# Reviewing a nanobody interface with a bacterial ABM domain-containing protein

A loop lysine stood out in this site on the target, a bacterial ABM domain-containing protein. The starting nanobody's CDR3 met it through a salt bridge, a backbone hydrogen bond and side-chain packing, while CDR1, CDR2 and the framework covered a neighbouring alanine-rich helix. None of these binders was made or assayed, so every structure and outcome is a prediction.

Target sequence: MILATTKVEDVSHFLDVFSTKGADKRAEHGSKGSTVFRDPNEADRVWVLFDWDEAGWAAFVSDPDVPPILKEAGHVGKPQAAQPAGTYRA

Starting nanobody: EVQLVESGGGLVQPGGSLRLSCAASGFTFSSYQMSWVRQAPGKGLEWIGTIIPDGYTAYNPSLKSLVTISRDNSKNTLYLQMNSLRAEDTATYYCAAADIYRYHGGQDMMDYWGQGTTVTVSS

This is the structural model for those sequences.
Amino acid sequence: MILATTKVEDVSHFLDVFSTKGADKRAEHGSKGSTVFRDPNEADRVWVLFDWDEAGWAAFVSDPDVPPILKEAGHVGKPQAAQPAGTYRA
Amino acid sequence: EVQLVESGGGLVQPGGSLRLSCAASGFTFSSYQMSWVRQAPGKGLEWIGTIIPDGYTAYNPSLKSLVTISRDNSKNTLYLQMNSLRAEDTATYYCAAADIYRYHGGQDMMDYWGQGTTVTVSS
Repeated sequence: MILATTKVEDVSHFLDVFSTKGADKRAEHGSKGSTVFRDPNEADRVWVLFDWDEAGWAAFVSDPDVPPILKEAGHVGKPQAAQPAGTYRA
Repeated sequence: EVQLVESGGGLVQPGGSLRLSCAASGFTFSSYQMSWVRQAPGKGLEWIGTIIPDGYTAYNPSLKSLVTISRDNSKNTLYLQMNSLRAEDTATYYCAAADIYRYHGGQDMMDYWGQGTTVTVSS
């Protein structure tokens, strides 16, 4: 699992690109799904939980086809992935 | 100062093999995801592959039978082995680094880029 966050110019537009062009590119790098959350305090921030491993995520961020898609989606800066701290059964 | 310096490029005959190196300094190499990207003359950037700190590697499917990426963390060096080279593999080859867990700012998804090394595949 990969947890990432970013600011976007417009959440609705971000989701349109995320669910189309973004989804195609993520699938190329092995993502099996995504859940998007809105930040409780920053209206322009989203959090995404990806069904993805570190290698797939690293390959995605290294793909030169990705930056134009992020720009079209209205990203403000690059996404920041959270460092894993543990996995628990409950 | 961060540096990524590619080497090992040059002229090679079709069908030949070549190993490129990327020497890294100025950051904690062992904690970074490392990538190879190439740019043929007049073309856009093409992703070759990415290796994570523990050694797992993801490849561009169209290239994975021709290339092998490895890293030696004790030497701060990234490698690209290329086999069965063709004229279409003529390009400038770049190494790049990202720490996807530490934000460094800026516009680029990669934190650091090398200057590139040129490979020419020609008779």

Numbering runs sequentially along each chain, without an antibody scheme. Each step modified the current lead, initially the starting nanobody.

## CDR3 along the target's loop

Step 1 was I100->L + Y101->F + M109->W. Binder I100 had touched target W57 and V61, Y101 had covered target E54 and A81 through P84, and M109 had rested against target V61, L70, K78 and P79. Introduced together, the swaps were a setback for predicted binding. The complex could not be modelled reliably, and no single swap could be blamed.

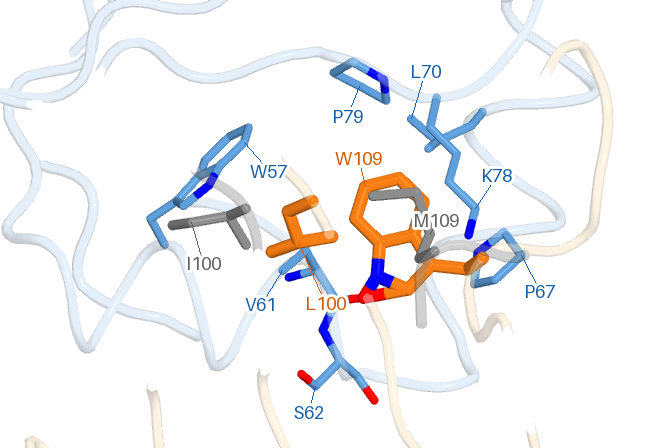
M109->W + I100->L near target W57, V61, L70 and P79, with old side chains gray, new ones orange and target residues blue. Each close-up shows one of several predicted models, with close polar atoms joined by dashes; the description keeps to bonds found in a majority of the models.

Step 2, Y103->T, replaced a ring lying against target K78 and Q80. It left the nanobody an about equally good binder in the prediction and was not kept. Threonine retained the Q80 contact, while binder Y101 gained a hydrogen bond to target E54 and binder M110 reached target V61, perhaps offsetting the lost packing.

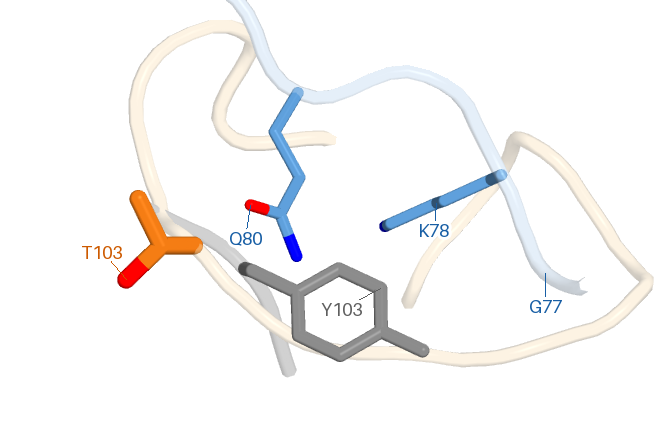
Y103->T beside target G77, K78 and Q80.

Step 3, D108->V, changed an aspartate that only grazed target K78. The variant's predicted grip was looser than before. No dependable pose emerged, though a negative charge near that lysine may have been useful.

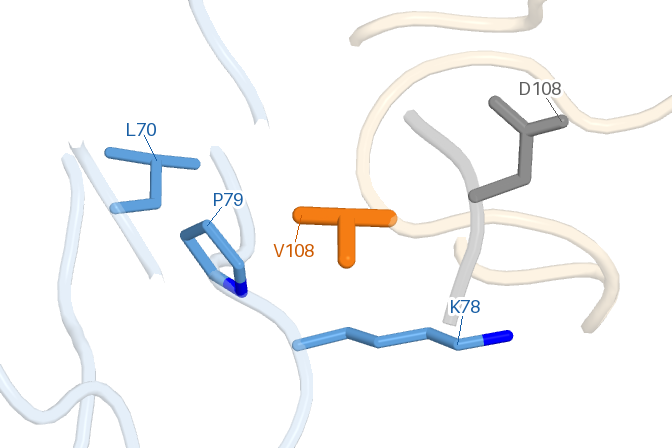
D108->V with target L70, K78 and P79.

## The helix face and the adjoining loop

Step 4, Q33->Y, enlarged a CDR1 residue resting on target A58. In this binder, the swap was a computed setback for binding. Its contacts were uncertain, but a rigid ring may have been too bulky so near the helix.

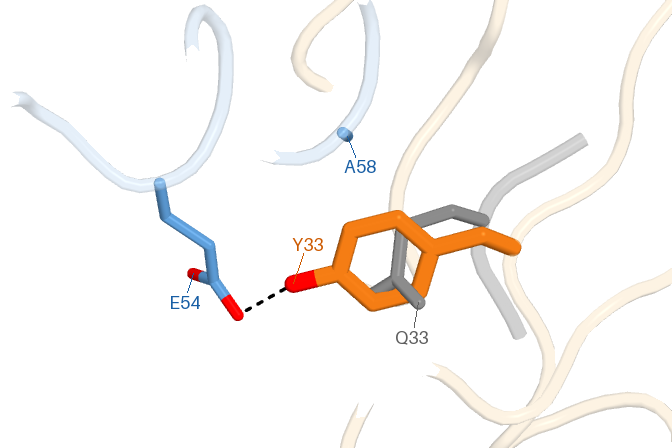
Q33->Y beside target E54 and A58.

Step 5 was Q33->M + T50->N + Y101->V. Binder Q33 had met target A58, T50 had touched target A58 and A59 and hydrogen-bonded to S62, and Y101 had spanned target E54 and A81 through P84. The swaps left a far weaker predicted binder, with no trustworthy pose. Losing the aromatic ring was one plausible cause among several.

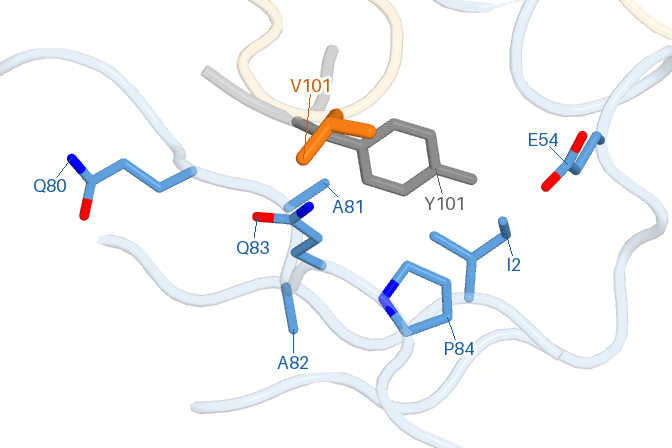
Y101->V among target E54 and Q80 through P84.

Step 6, Y101->Q, changed only the tyrosine covering that patch. This variant's modelled grip was far looser than before. It could not be placed with confidence, but the result suggested that a flexible, polar amide was a poor substitute for a broad ring.

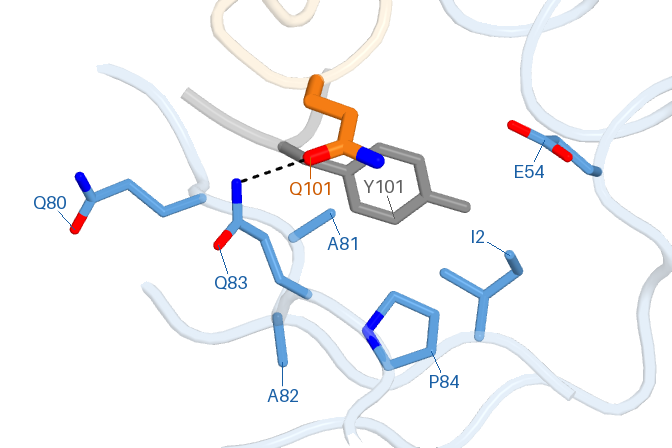
Y101->Q among target E54 and Q80 through P84.

Step 7 was A58->W + I100->M + R102->A. The binder's own A58 had brushed target A55 and A59, I100 had leaned on target W57 and V61, and R102 had skimmed target Q80. The combination was a setback for expected binding. Without a reliable structure or separate swaps, the cause stayed open.

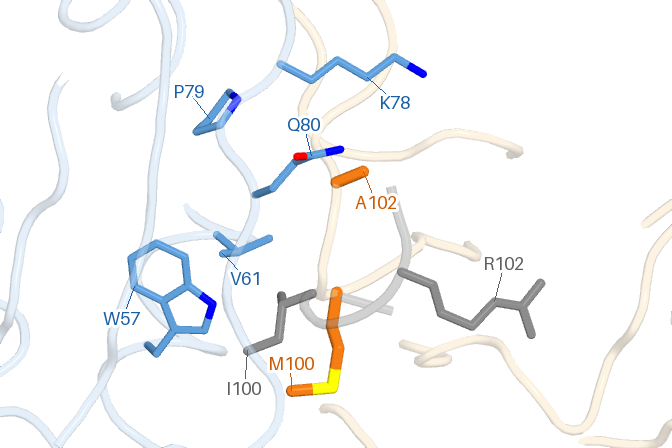
I100->M + R102->A near target W57, V61 and K78 through Q80.

Step 8, S35->Q, lengthened a CDR1 serine that hydrogen-bonded to target S62. It left the nanobody a weaker predicted binder. The geometry was unresolved, though glutamine may have been too long for a gap that serine bridged.

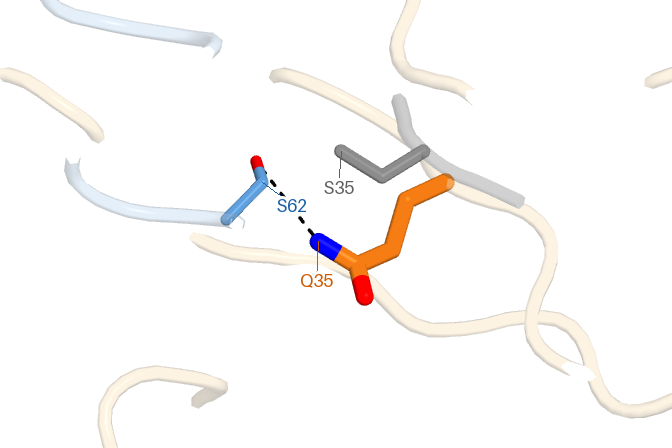
S35->Q beside target S62.

Step 9, Y101->F, removed just the hydroxyl from the ring over target E54 and A81 through P84. The variant's computed grip was looser than before. No convincing pose showed why, but the hydroxyl appeared to matter in this background. The starting nanobody remained the current lead.

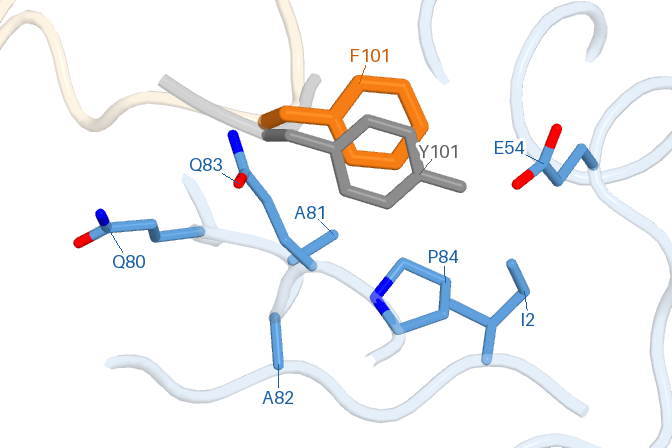
Y101->F with target E54 and Q80 through P84.

## The rim at CDR3 and CDR2

Step 10, Y103->G, removed the side chain lying against target K78 and Q80. Introduced into this binder, it was an improvement for predicted binding, and the variant became the current lead. Glycine hardly met either residue, while binder Y101 gained a hydrogen bond to target E54. Threonine had produced that bond without a benefit, so glycine's backbone freedom may have been what helped CDR3 settle.

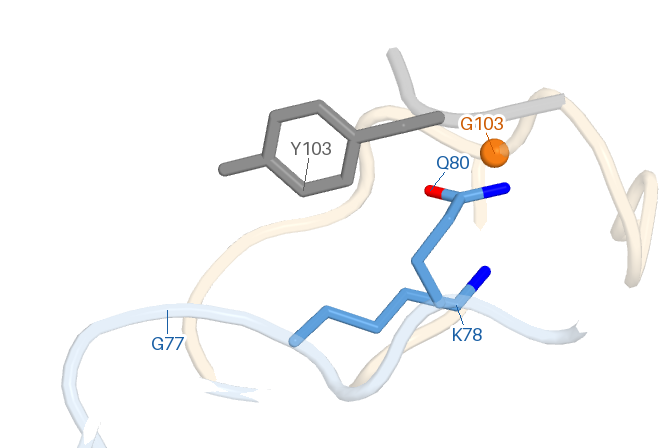
Y103->G beside target G77, K78 and Q80.

Step 11, Y56->T, shrank a CDR2 residue touching target A55. It left a far stronger predicted binder and was carried forward alongside G103. Threonine kept the A55 contact, and the binder's framework V37 now reached target P64. The smaller side chain may have let the nanobody sit closer, although these modest contact changes did not fully explain so large a gain.

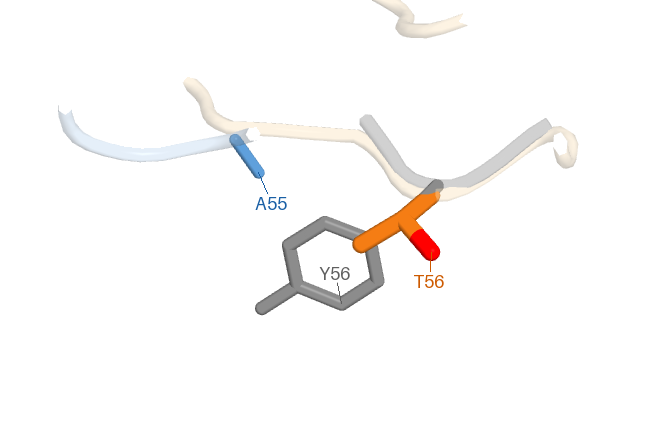
Y56->T beside target A55.

## Around target E54 and K78

Step 12 was D99->S + Y101->W + G103->A. Binder D99 had grazed target K78, and G103 had skimmed target K78 and Q80. Binder Y101 had covered its usual patch, with a hydrogen bond to target E54 and a backbone one to Q80. The variant's predicted grip was looser than the current lead's. Tryptophan covered the same patch without those bonds, serine made no lasting contact, and alanine met target Q80. Binder Q33 traded a hydrogen bond with target E54 for bonds to A58 and S62, and binder V37 left target P64, suggesting a shifted fit.

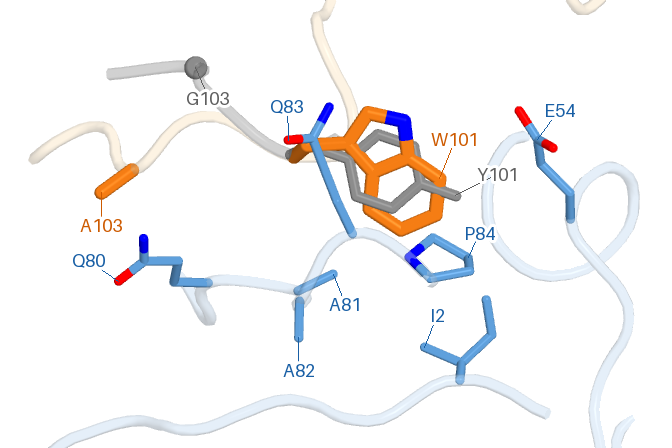
Y101->W + G103->A near target E54 and Q80 through P84.

Step 13 applied Y101->F alone to the current lead, where the tyrosine hydrogen-bonded to target E54 and Q80. The swap was a setback for modelled binding. Phenylalanine lost both bonds and its packing against target A81. Binder Q33 also lost its bond to target E54, so the hydroxyl may have supported a small polar network.

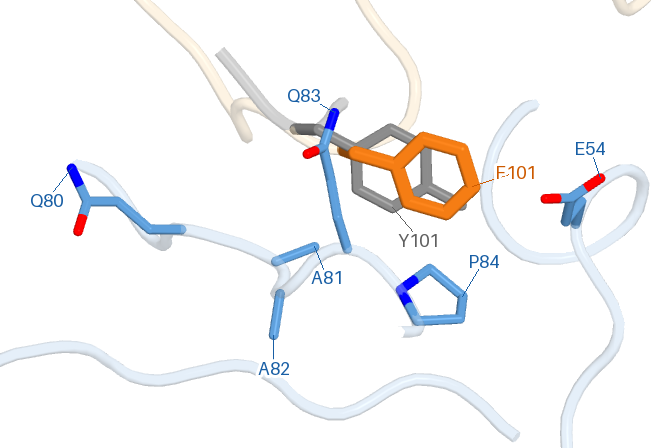
Y101->F among target E54 and Q80 through P84.

Step 14, I52->Y, replaced a CDR2 isoleucine seated against target E54 and A55. It left the nanobody a far weaker binder by prediction. No credible pose was found, but the helix probably offered too little room for a long ring.

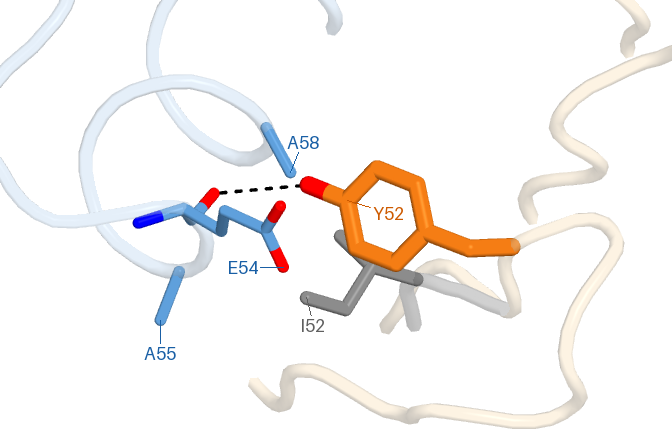
I52->Y with target E54, A55 and A58.

Step 15, G106->D, added an acid where glycine had lightly brushed target K78. The variant's expected grip was no tighter or looser to speak of, and the current lead stood. Aspartate only skirted target G77 and K78, forming no salt bridge and perhaps remaining mostly in solvent.

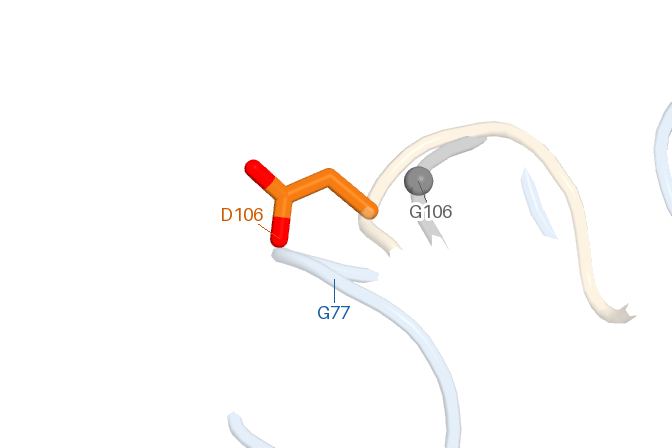
G106->D beside target G77.

## The nonpolar surface from target A58 to P79

Step 16 was Q33->A + T50->V + Y101->F. Binder Q33 and Y101 had both hydrogen-bonded to target E54, and binder T50 had bonded to target S62 while touching A58 and A59. Together, the swaps were an improvement for computed binding, and all were carried forward.

Alanine scarcely reached target A58, while valine lay against target A58, A59 and S62. Phenylalanine covered the full patch and paired its backbone with target A81. Binder D99 and I100 gained backbone hydrogen bonds to target K78 and W57, respectively, though binder S35 lost its bond to target S62. A less polar face may have suited the alanine-rich helix and made the tyrosine hydroxyl dispensable. Since Y101->F alone had fared worse, the credit belonged to the combination.

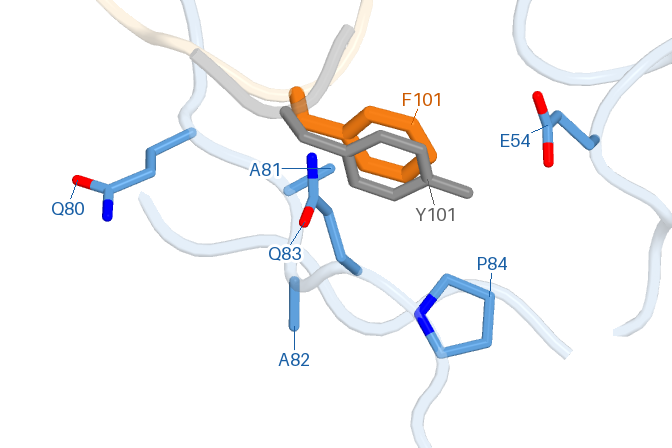
Y101->F beside target E54 and Q80 through P84.

Step 17, M109->K, replaced a methionine nestled among target V61, L70 and P79, with a backbone hydrogen bond to K78. It left a weaker predicted binder and was dropped. Lysine made only glancing contact with target K78, and binder D99 and F101 lost their backbone bonds. A positive charge probably suited neither the greasy patch nor the neighbouring target lysine.

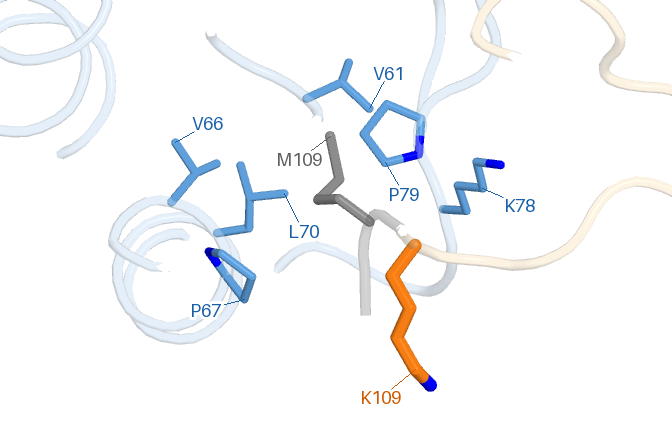
M109->K among target V61, L70, K78 and P79.

## The whole interface

The best design came from step 16 and carried Q33->A + T50->V + Y56->T + Y101->F + Y103->G. It was predicted to bind far better than the start, with a confidently modelled interface.

Final nanobody: EVQLVESGGGLVQPGGSLRLSCAASGFTFSSYAMSWVRQAPGKGLEWIGVIIPDGTTAYNPSLKSLVTISRDNSKNTLYLQMNSLRAEDTATYYCAAADIFRGHGGQDMMDYWGQGTTVTVSS

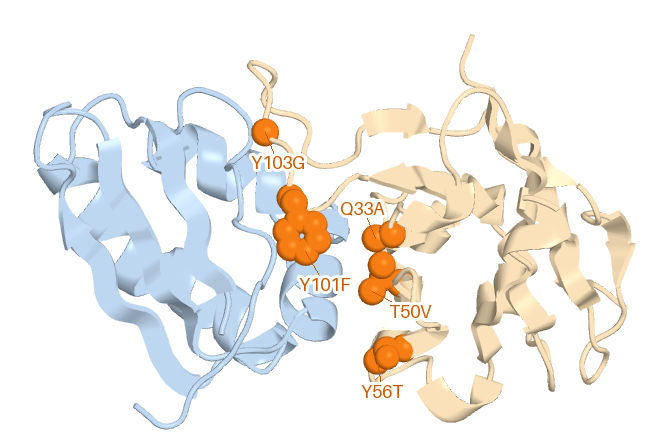
The final complex, with the target pale blue, the binder pale orange and side chains differing from the start as orange spheres.

Against the target's helix, the predictions favored compact binder residues: threonine at 56, isoleucine at 52, and alanine at 33 with valine at 50, a pair assessed only alongside F101. Binder V37, L45 and W47 covered target P64, but were never varied.

In CDR3, they favored an aromatic ring at 101, with tyrosine preferred while Q33 and T50 were present, nonpolar methionine at 109, and glycine at 103. Binder I100 stayed against target W57 and V61, while binder D111 and several backbone hydrogen bonds held target K78. The predictions argued against tyrosine at binder positions 33 or 52, glutamine at 35 or 101, valine in place of D108, and a positive charge at 109.